Antibody mutations at the interface with CutA

Target, the bacterial divalent-cation tolerance protein CutA: MSHSTRMLFCTCGDEQEASALAHYLIEEKLAACVNIIPKVQSVYEWNGKVESDTELLLIIKTSKLKLQSLKDAIKQKHSYDSPELISFKIDDGLPEYLSWIEAQTK

Starting antibody Fv, with heavy (H:) and light (L:) chains each numbered sequentially: VH: QVQLVQSGAEVKKPGASVKVSCKAFGYTFTKGAIHWVRQAPGQGLEWVGWINANSGNTNYAQKFQGRVTMTRDTSISTAYMELSRLRSDDTAVYYCARAPIKSNRFDIWGQGTMVTVSS VL: DIQMTQSPSSVSASVGDRVTIACRASESISTLLNWYQQRPGKAPQLLIYAASSLASGVPSRFSGSGSGTDFTLTINSLQPEDFATYYCQQSYSASLTFGGGTKLEIK

Structure prediction before any mutation:
């Protein structure tokens, strides 16, 4: 049986924001798991200037069912004007883990 | 508590300069930007410019190019705006405001600093 | 620069009324539009960001909508503390601009 699981990347500039977003997504059943990678060097444009800074990367595992609600929650809660939130289909994995992702996001 | 505290009111003569300070409390100063916004008596809000507290990069509204300098001292979490060659129409309340990193919404404002330019 | 035009410049209303304030951008700014409330003698306070998202601690009687060039702020069931001046601000370009303000007065 095929699964409808998704992995998303989301960046935050603040450790407290990253932790708060991750906990919120889990508590609201919008994600099954969030990994937080604490040191990602980012290069980007802000107000016409190239900036370089350290960010945190959230790797979010969820189901297709919750994808839109997750996007809405990040858009509402994220401090950036244009938050990075991109989604990938999970092509394959251990079936028990993929089923667990779906069960945690019902 | 997160707040911005500005230096006190200033009275200046035309041709002088003024330097307003803005000290940040309760958040990581280098994770964001400080914008300066002014309001002449009875008038609306006018954006003056911006400084990234981390990189020190700045951008100024065209009207203020050549007269304004924005700096910061990360060791004391303080931003500064200096406006030179003052004239009477520079009389205004000058606010500093924080924008979180990668945003231009002003979620925390200082109390304002009245700058009066008169002969 | 992107010009922001607010209308009306002032409005008189009573406690309990519903009020709508408009903001128009001279070019598309997507949803990168913020609203601020300024009470007399006070610093502005962020009310709404990204056109429709309520800032922390803002009552649910405030709402925002729009995208592109046309935006609205709606206040349902006005309270005494809502009599203030409201400003829109675009955050789309590196040269930020505010609308001219809308003063909301008690009738």
């Amino acid at each position: 049986m095929s699964h409808s699981t998704r992995m998303l990347f989301c960046t935050c500039g603040d450790e407290q924001e990253a932790s708060a977003l991750a906990h919120y997504l889990i508590e609201e059943k919008l994600a099954a798991c969030v990994n937080i990678i604490p040191k990602v060097q980012s290069v980007y444009e802000w107000n016409g200037k190239v900036e370089s800074d350290t960010e945190l990367l959230l790797i979010i595992k969820t189901s297709k069912l919750k994808l839109q609600s997750l996007k809405d929650a990040i858009k509402q809660k994220h401090s950036y004007d244009s938050p990075e939130l991109i989604s990938f289909k999970i092509d394959d994995g251990l079936p028990e883990y993929l089923s667990w992702i779906e069960a945690q996001t019902k | 508590q997160v707040q911005l505290v500005q230096s006190g009111a200033e009275v200046k003569k035309p041709g002088a300069s003024v330097k307003v300070s803005c000290k940040a409390f309760g958040y990581t100063f280098t994770k964001g930007a400080i914008h300066w916004v002014r309001q002449a008596p009875g008038q609306g809000l006018e954006w003056v410019g911006w400084i990234n507290a981390n990189s020190g990069n700045t951008n100024y509204a065209q009207k203020f190019q050549g007269r304004v300098t924005m700096t910061r001292d990360t060791s004391i979490s303080t931003a500064y705006m200096e406006l030179s060659r003052l004239r009477s129409d520079d009389t205004a309340v000058y606010y500093c405001a924080r924008a979180p990193i990668k945003s231009n919404r002003f979620d925390i404002w200082g109390q304002g600093t009245m700058v009066t330019v008169s002969s | 620069d992107i010009q922001m035009t607010q209308s009306p410049s002032s409005v008189s209303a009573s406690v309990g009324d519903r009020v709508t304030i408009a903001c128009r951008a001279s070019e598309s700014i997507s949803t990168l539009l913020n609203w601020y409330q300024q009470r007399p003698g006070k610093a502005p306070q962020l009310l709404i960001y990204a056109a429709s998202s309520l800032a922390s601690g803002v009552p649910s009687r405030f709402s925002g909508s729009g995208s592109g060039t046309d935006f609205t702020l709606t206040i349902n069931s006005l309270q005494p503390e809502d009599f203030a001046t409201y400003y829109c601000q675009q955050s789309y370009s590196a040269s930020l601009t505010f609308g001219g303000g809308t003063k909301l007065e008690i009738k």

Every structure and binding effect described here is computed, and none is measured.

1. The first mutant is H:Ser55Met + H:Asn57Tyr + H:Ser103His. In CDR-H2, H:Ser55 and H:Asn57 hydrogen-bond to target Glu51, and H:Asn57 also rests against target Lys49. In CDR-H3, H:Ser103 lies against target Tyr80 and Asp81 while its backbone bonds to target Trp46. According to the structural model, these mutations decrease binding, so the starting design remains the parent sequence. No reliable pose emerges. Lost hydrogen bonds and added bulk are both plausible causes.

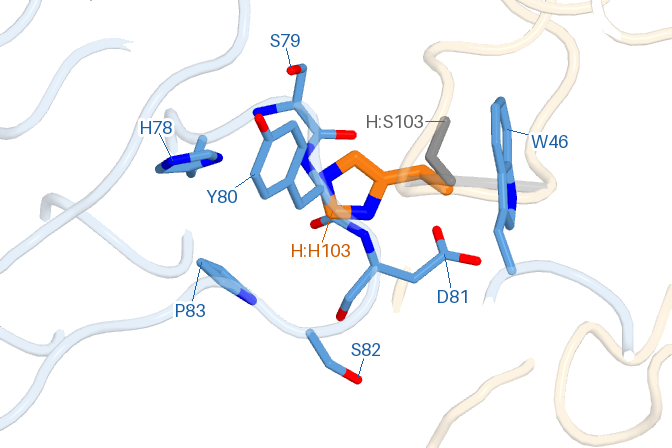
H:Ser103His overlaid on the parent pose near target Trp46 and His78 to Pro83, with the old side chain gray, the new one orange and target residues blue. Throughout, dashed lines are the polar contacts of just the one model drawn; the text follows the consensus of the predictions, so the two can differ.

2. H:Ser103Tyr changes only the serine beside target Trp46, Tyr80 and Asp81. For this mutation, predicted binding is lower than for the parent sequence, which stands. The mutant cannot be placed with confidence, but a reasonable inference is that a phenol ring needs more room than this position offers.

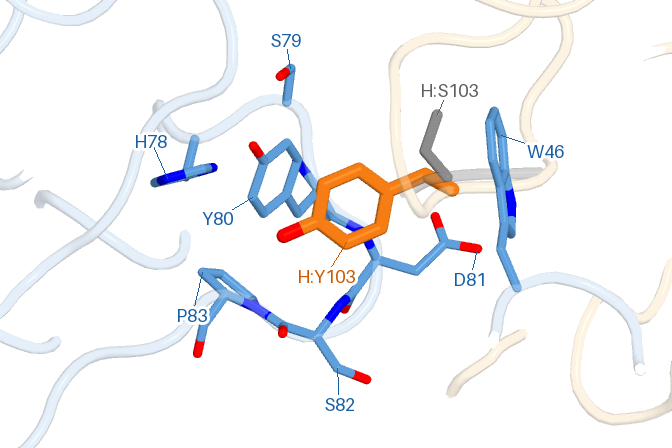
H:Ser103Tyr overlaid on the parent pose near target Trp46, Tyr80 and Asp81.

3. H:Ser55Gly + H:Arg105Lys alters two polar contacts. H:Ser55 bonds to target Glu51, while H:Arg105 in CDR-H3 forms a salt bridge with target Asp81 and bonds to the backbone of target His78 and Ser79. Under these mutations, modelled binding is essentially unaffected, and the parent sequence is kept. Glycine makes no lasting contact, and lysine retains the Ser79 bond and touches Asp81 without the salt bridge. A new bond from H:Asn59 to the backbone of target Asn47 may offset the losses.

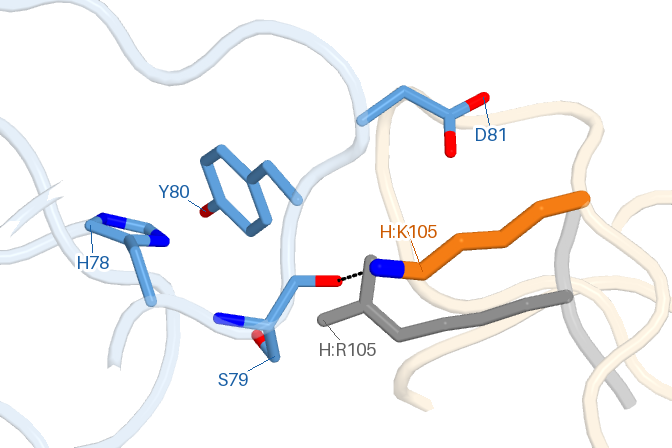
H:Arg105Lys beside target His78, Ser79, Tyr80 and Asp81.

4. H:Ser103Phe puts a nonpolar ring where serine meets target Trp46, Tyr80 and Asp81. Introducing it is expected to lower binding, and it is not retained. Its contacts are uncertain. Since phenylalanine and tyrosine both fall short, their shared bulk is a likelier cause than the tyrosine hydroxyl.

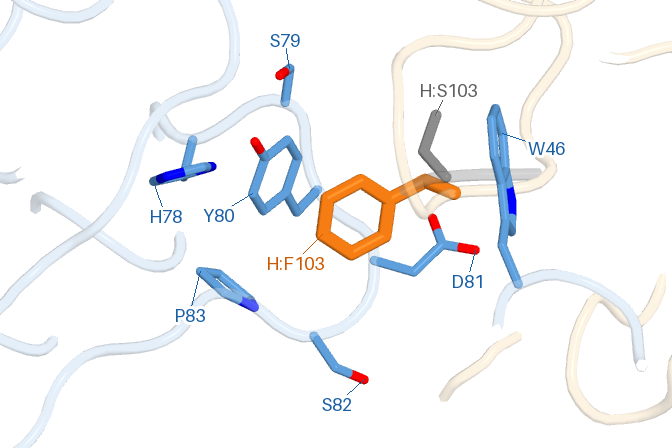
H:Ser103Phe overlaid on the parent pose near target Trp46, Tyr80 and Asp81.

5. H:Asn57Leu + H:Asn59Ser replaces two CDR-H2 amides. The first touches target Lys49 and bonds to target Glu51, and the second grazes target Asn47. Benchmarked against the parent sequence, this mutant ranks lower for predicted binding and is dropped. It has no dependable pose. Leucine's side chain cannot hydrogen-bond to a carboxylate, which may matter, though neither mutation is tested alone.

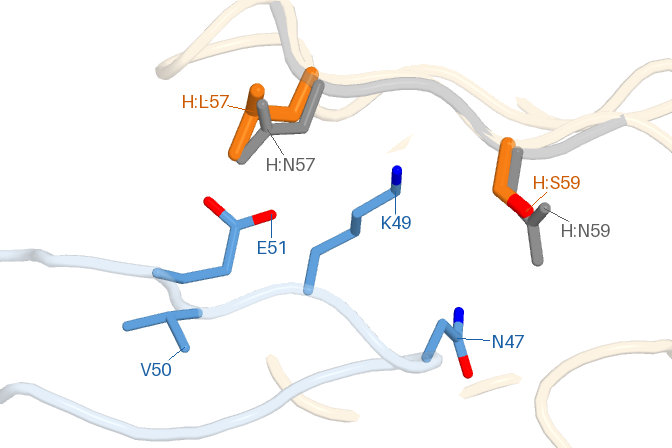
H:Asn57Leu + H:Asn59Ser with target Asn47, Lys49, Val50 and Glu51.

6. H:Lys102Ile replaces a CDR-H3 residue that lies against target Tyr44 and Tyr80, forms a salt bridge with target Glu55, and bonds backbone to backbone with target Asp81. According to the structural model, the mutation decreases binding, so lysine stays. The new geometry is unresolved. Lysine probably suits this site because it offers both a hydrocarbon stretch for the rings and a charged tip for the glutamate, whereas isoleucine is shorter, branched and neutral.

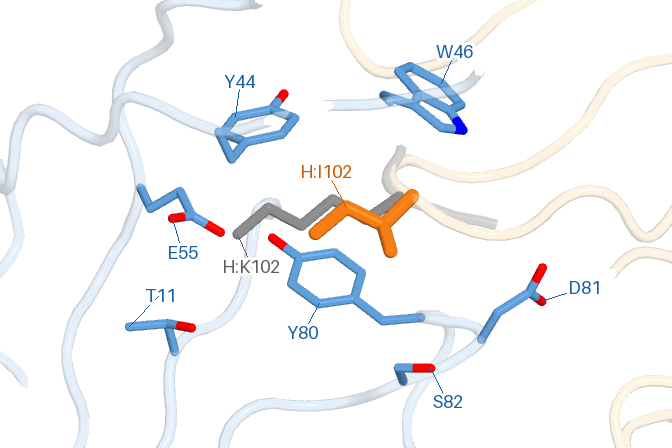
H:Lys102Ile overlaid on the parent pose near target Tyr44, Glu55, Tyr80 and Asp81.

7. Next comes H:Trp50Tyr + H:Ala99Val + L:Leu32Ile. H:Trp50 sits against target Trp46 and Asn47, H:Ala99 brushes target Trp46, and L:Leu32 touches target Asp81. For this combination, predicted binding is roughly steady, and the parent sequence stands. Tyrosine keeps only the Asn47 contact, valine remains marginal, and isoleucine loses steady contact. Several other contacts lapse, while H:Lys31 gains one with target Gly13. The contacts do not explain why these losses cost so little.

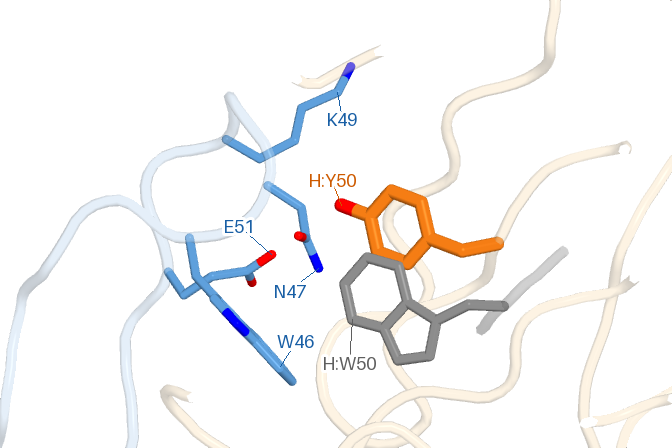
H:Trp50Tyr with target Trp46, Asn47, Lys49 and Glu51.

8. L:Tyr49His changes a framework residue that hydrogen-bonds to the backbone of target Gln76. Under this mutation, computed binding is better, and the mutant becomes the parent sequence. Histidine only skims target Lys75 and Gln76. Meanwhile, H:Ser103 trades its backbone bond to target Trp46 for bonds to target Asp81 and the backbone of target Ser79. The benefit may therefore be indirect, with the smaller ring letting CDR-H3 settle differently.

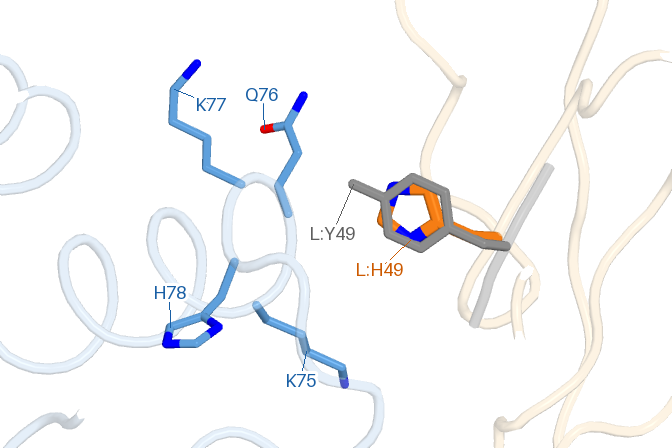
L:Tyr49His beside target Lys75, Gln76, Lys77 and His78.

9. H:Asn57Ser + H:Asn104Asp spans two loops. H:Asn57 contacts target Lys49 and Glu51, while H:Asn104 in CDR-H3 bonds to target Asn47 and, through its backbone, to target Asp81. Introducing the pair is predicted to lower binding sharply, and neither mutation is kept. No trustworthy pose results. Aspartate may be repelled by Asp81, and serine may be too short to reach Glu51, but their effects cannot be separated.

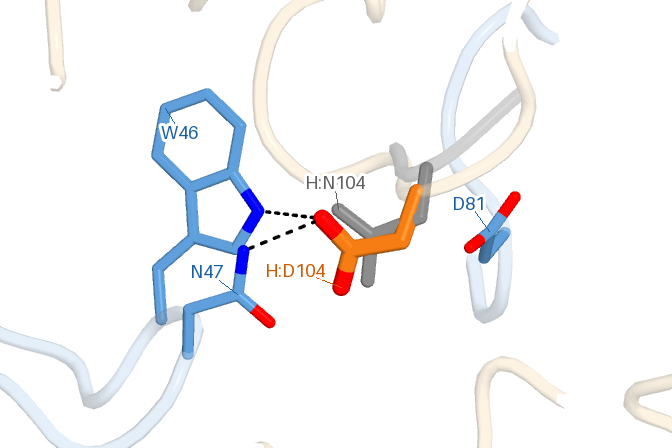
H:Asn104Asp with target Trp46, Asn47 and Asp81.

10. H:Ser103Leu replaces a serine that now touches target Tyr80 and bonds to target Asp81 and the backbone of target Ser79. Benchmarked against the parent sequence, the mutant ranks far lower for modelled binding and is discarded. Its placement is uncertain. Leucine removes the hydroxyl and adds volume, suggesting that any crowding here extends beyond aromatic side chains.

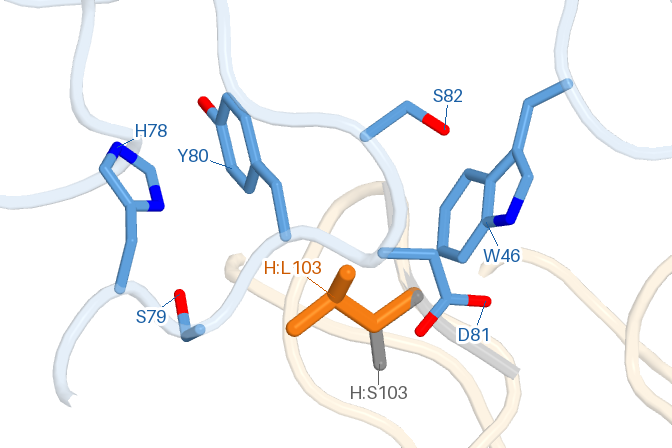
H:Ser103Leu overlaid on the parent pose near target Ser79, Tyr80 and Asp81.

11. In H:Ala33Gly + H:Pro100Lys + L:Leu32Tyr, the original residues, in CDR-H1, CDR-H3 and CDR-L1, touch target Trp46, Ser79 and Asp81 respectively. According to the structural model, the combination increases binding, and all three mutations enter the parent sequence. Glycine and lysine make little contact, but L:Tyr32 stays against Asp81 and adds a hydrogen bond to target Ser82. Elsewhere, H:Asn57 bonds to the backbone of target Val50, the H:Thr58 backbone bonds to target Lys49, and H:Asn104 meets Trp46. H:Asn52 leaves Trp46, and H:Ser103 leaves target Tyr80. Both tyrosine's reach and loop adjustments could contribute, so no single mutation earns the credit.

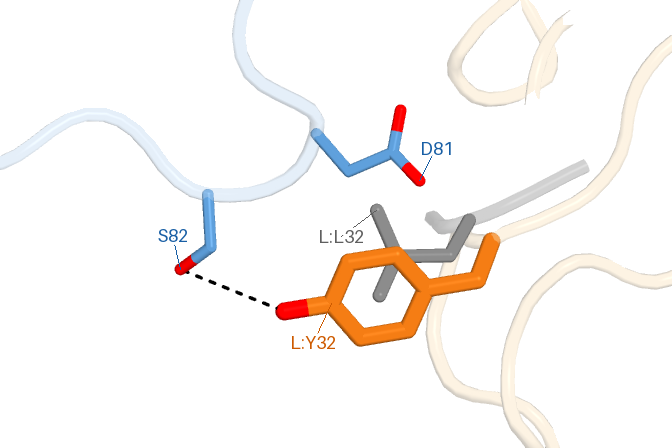
L:Leu32Tyr beside target Asp81 and Ser82.

12. H:Ser103Val + L:Ser53Glu changes the serine bonded to target Ser79 and Asp81, along with a CDR-L2 serine that just reaches target Gln76. For this pair, predicted binding is far lower, and the parent sequence is kept. Glutamate forms a salt bridge with target Lys75, and the valine backbone bonds to target Trp46. However, the pose shifts, and H:Lys102 loses its contact with target Tyr80 and its backbone bond to Asp81. Branched valine may disturb CDR-H3, although glutamate could also be responsible. A new salt bridge has to be weighed against the whole interface.

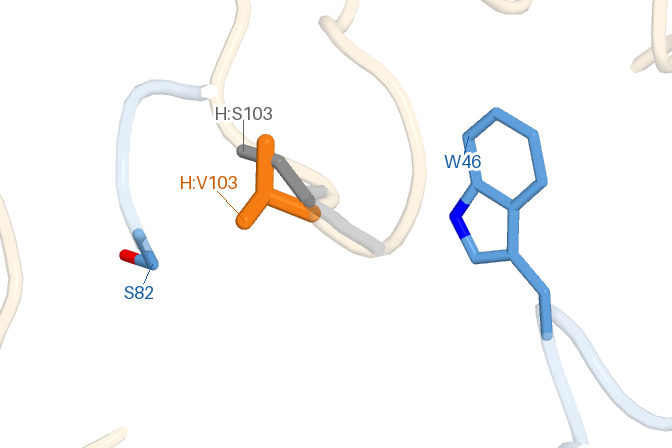
H:Ser103Val near target Trp46 and Ser82, with the parent antibody overlaid on the new pose.

13. H:Ile101Leu moves the branch point of a CDR-H3 side chain touching target Gly13 and Tyr80. Under this mutation, expected binding is about the same, so the parent sequence stands. Leucine lies against target Asp53 and Tyr80, while H:Ser103 and H:Arg105 lose bonds to the target backbone. Either aliphatic shape seems adequate beside the Tyr80 ring.

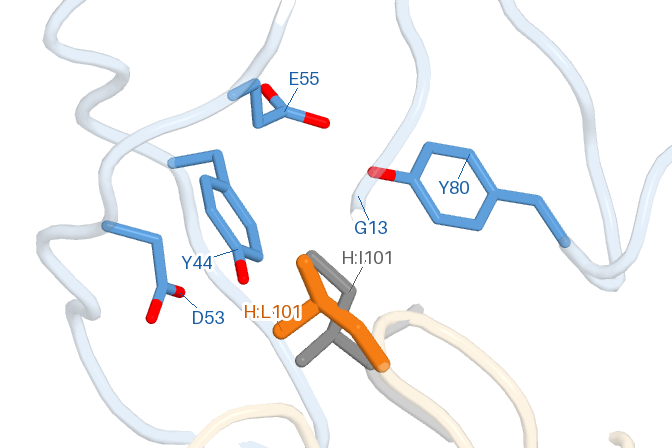
H:Ile101Leu with target Gly13, Asp53 and Tyr80.

14. H:His35Tyr + H:Asn104Trp + H:Arg105Tyr places large rings at three polar positions. H:His35 in CDR-H1 grazes target Asn47, and H:Asn104 contacts target Trp46, Asn47 and Asp81. H:Arg105 pairs with Asp81 and bonds to the target backbone from His78 to Tyr80. Introducing these mutations is predicted to lower binding greatly, and none is kept. Without a credible pose, crowding and loss of the salt bridge remain only possible explanations.

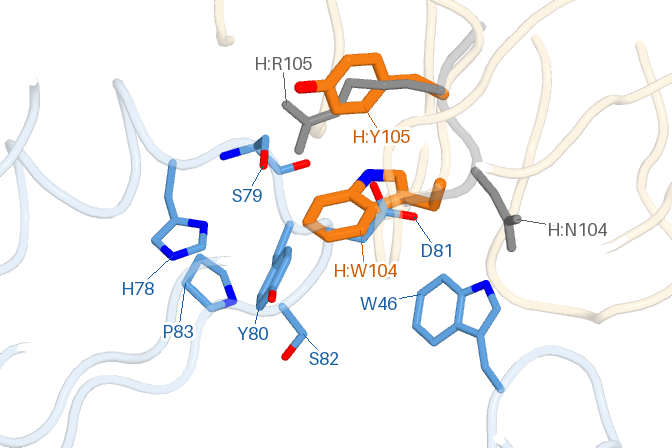
H:Asn104Trp + H:Arg105Tyr overlaid on the parent pose near target Trp46 and His78 to Pro83.

15. H:Ile101Leu + L:Ser53Arg replaces the isoleucine touching target Gly13 and Tyr80 and the serine at the edge of target Gln76. Benchmarked against the parent sequence, this mutant ranks higher for predicted binding, and both mutations are adopted. Leucine keeps the Tyr80 contact. Arginine lies along Gln76 and bonds to the backbone of target Lys75, Gln76 and His78, while H:Ser103 loses its bonds to target Ser79 and Asp81. Because H:Ile101Leu alone changes little, arginine probably supplies the gain. Its long side chain and guanidinium group suit the carbonyls typically exposed where a helix ends.

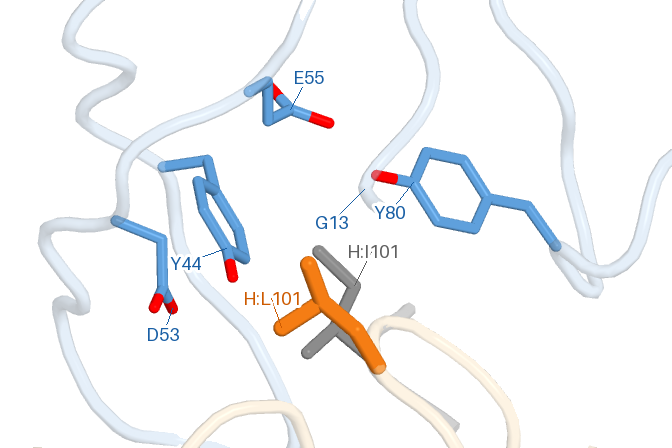
H:Ile101Leu with target Gly13, Tyr44, Asp53, Glu55 and Tyr80.

Mutant 15 is the best design overall, carrying H:Ala33Gly + H:Pro100Lys + H:Ile101Leu + L:Leu32Tyr + L:Tyr49His + L:Ser53Arg. Its predicted binding is far better than that of the starting design, and its interface is modelled with moderate confidence.

Final sequence: VH: QVQLVQSGAEVKKPGASVKVSCKAFGYTFTKGGIHWVRQAPGQGLEWVGWINANSGNTNYAQKFQGRVTMTRDTSISTAYMELSRLRSDDTAVYYCARAKLKSNRFDIWGQGTMVTVSS VL: DIQMTQSPSSVSASVGDRVTIACRASESISTYLNWYQQRPGKAPQLLIHAASRLASGVPSRFSGSGSGTDFTLTINSLQPEDFATYYCQQSYSASLTFGGGTKLEIK

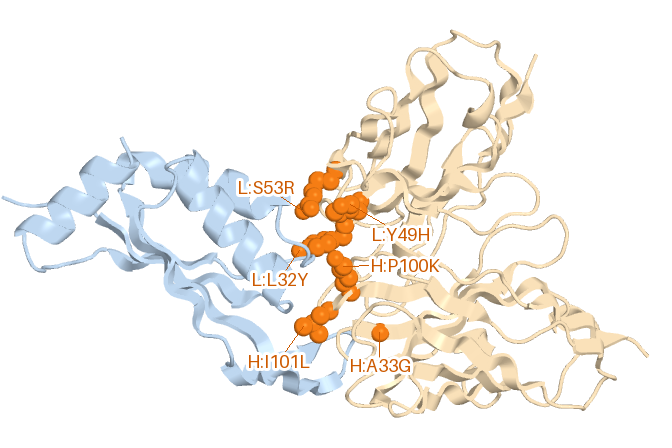
The final complex, with CutA pale blue, the antibody pale orange and side chains that differ from the start as orange spheres.

The predictions favor a binder that meets CutA's acidic residues with positive charges and hydrogen-bond donors while covering its aromatic rings. In CDR-H3, H:Lys102 pairs with target Glu55 and lies against target Tyr44, Trp46 and Tyr80. H:Arg105 pairs with target Asp81, although lysine is tolerated in one combination. Leucine or isoleucine at H:101 covers target Tyr80, and H:Asn104 joins an aromatic residue at H:50 around target Trp46 and Asn47. In CDR-H2, the small polar H:Asn52, H:Ser55 and H:Asn57 bond to target Glu51, with the serine apparently dispensable.

On the light chain, the predictions favor histidine at L:49 and arginine at L:53, near the end of the target helix. Tyrosine at L:32 reaches target Ser82, though its support comes only in combination with H:Gly33 and H:Lys100. They most consistently disfavor enlarging H:Ser103, since every mutant that does so ranks lower. They also argue against isoleucine at H:102 and, on the weaker evidence of combined mutations, against replacing H:Asn57 or putting negative charge or a large ring at H:104.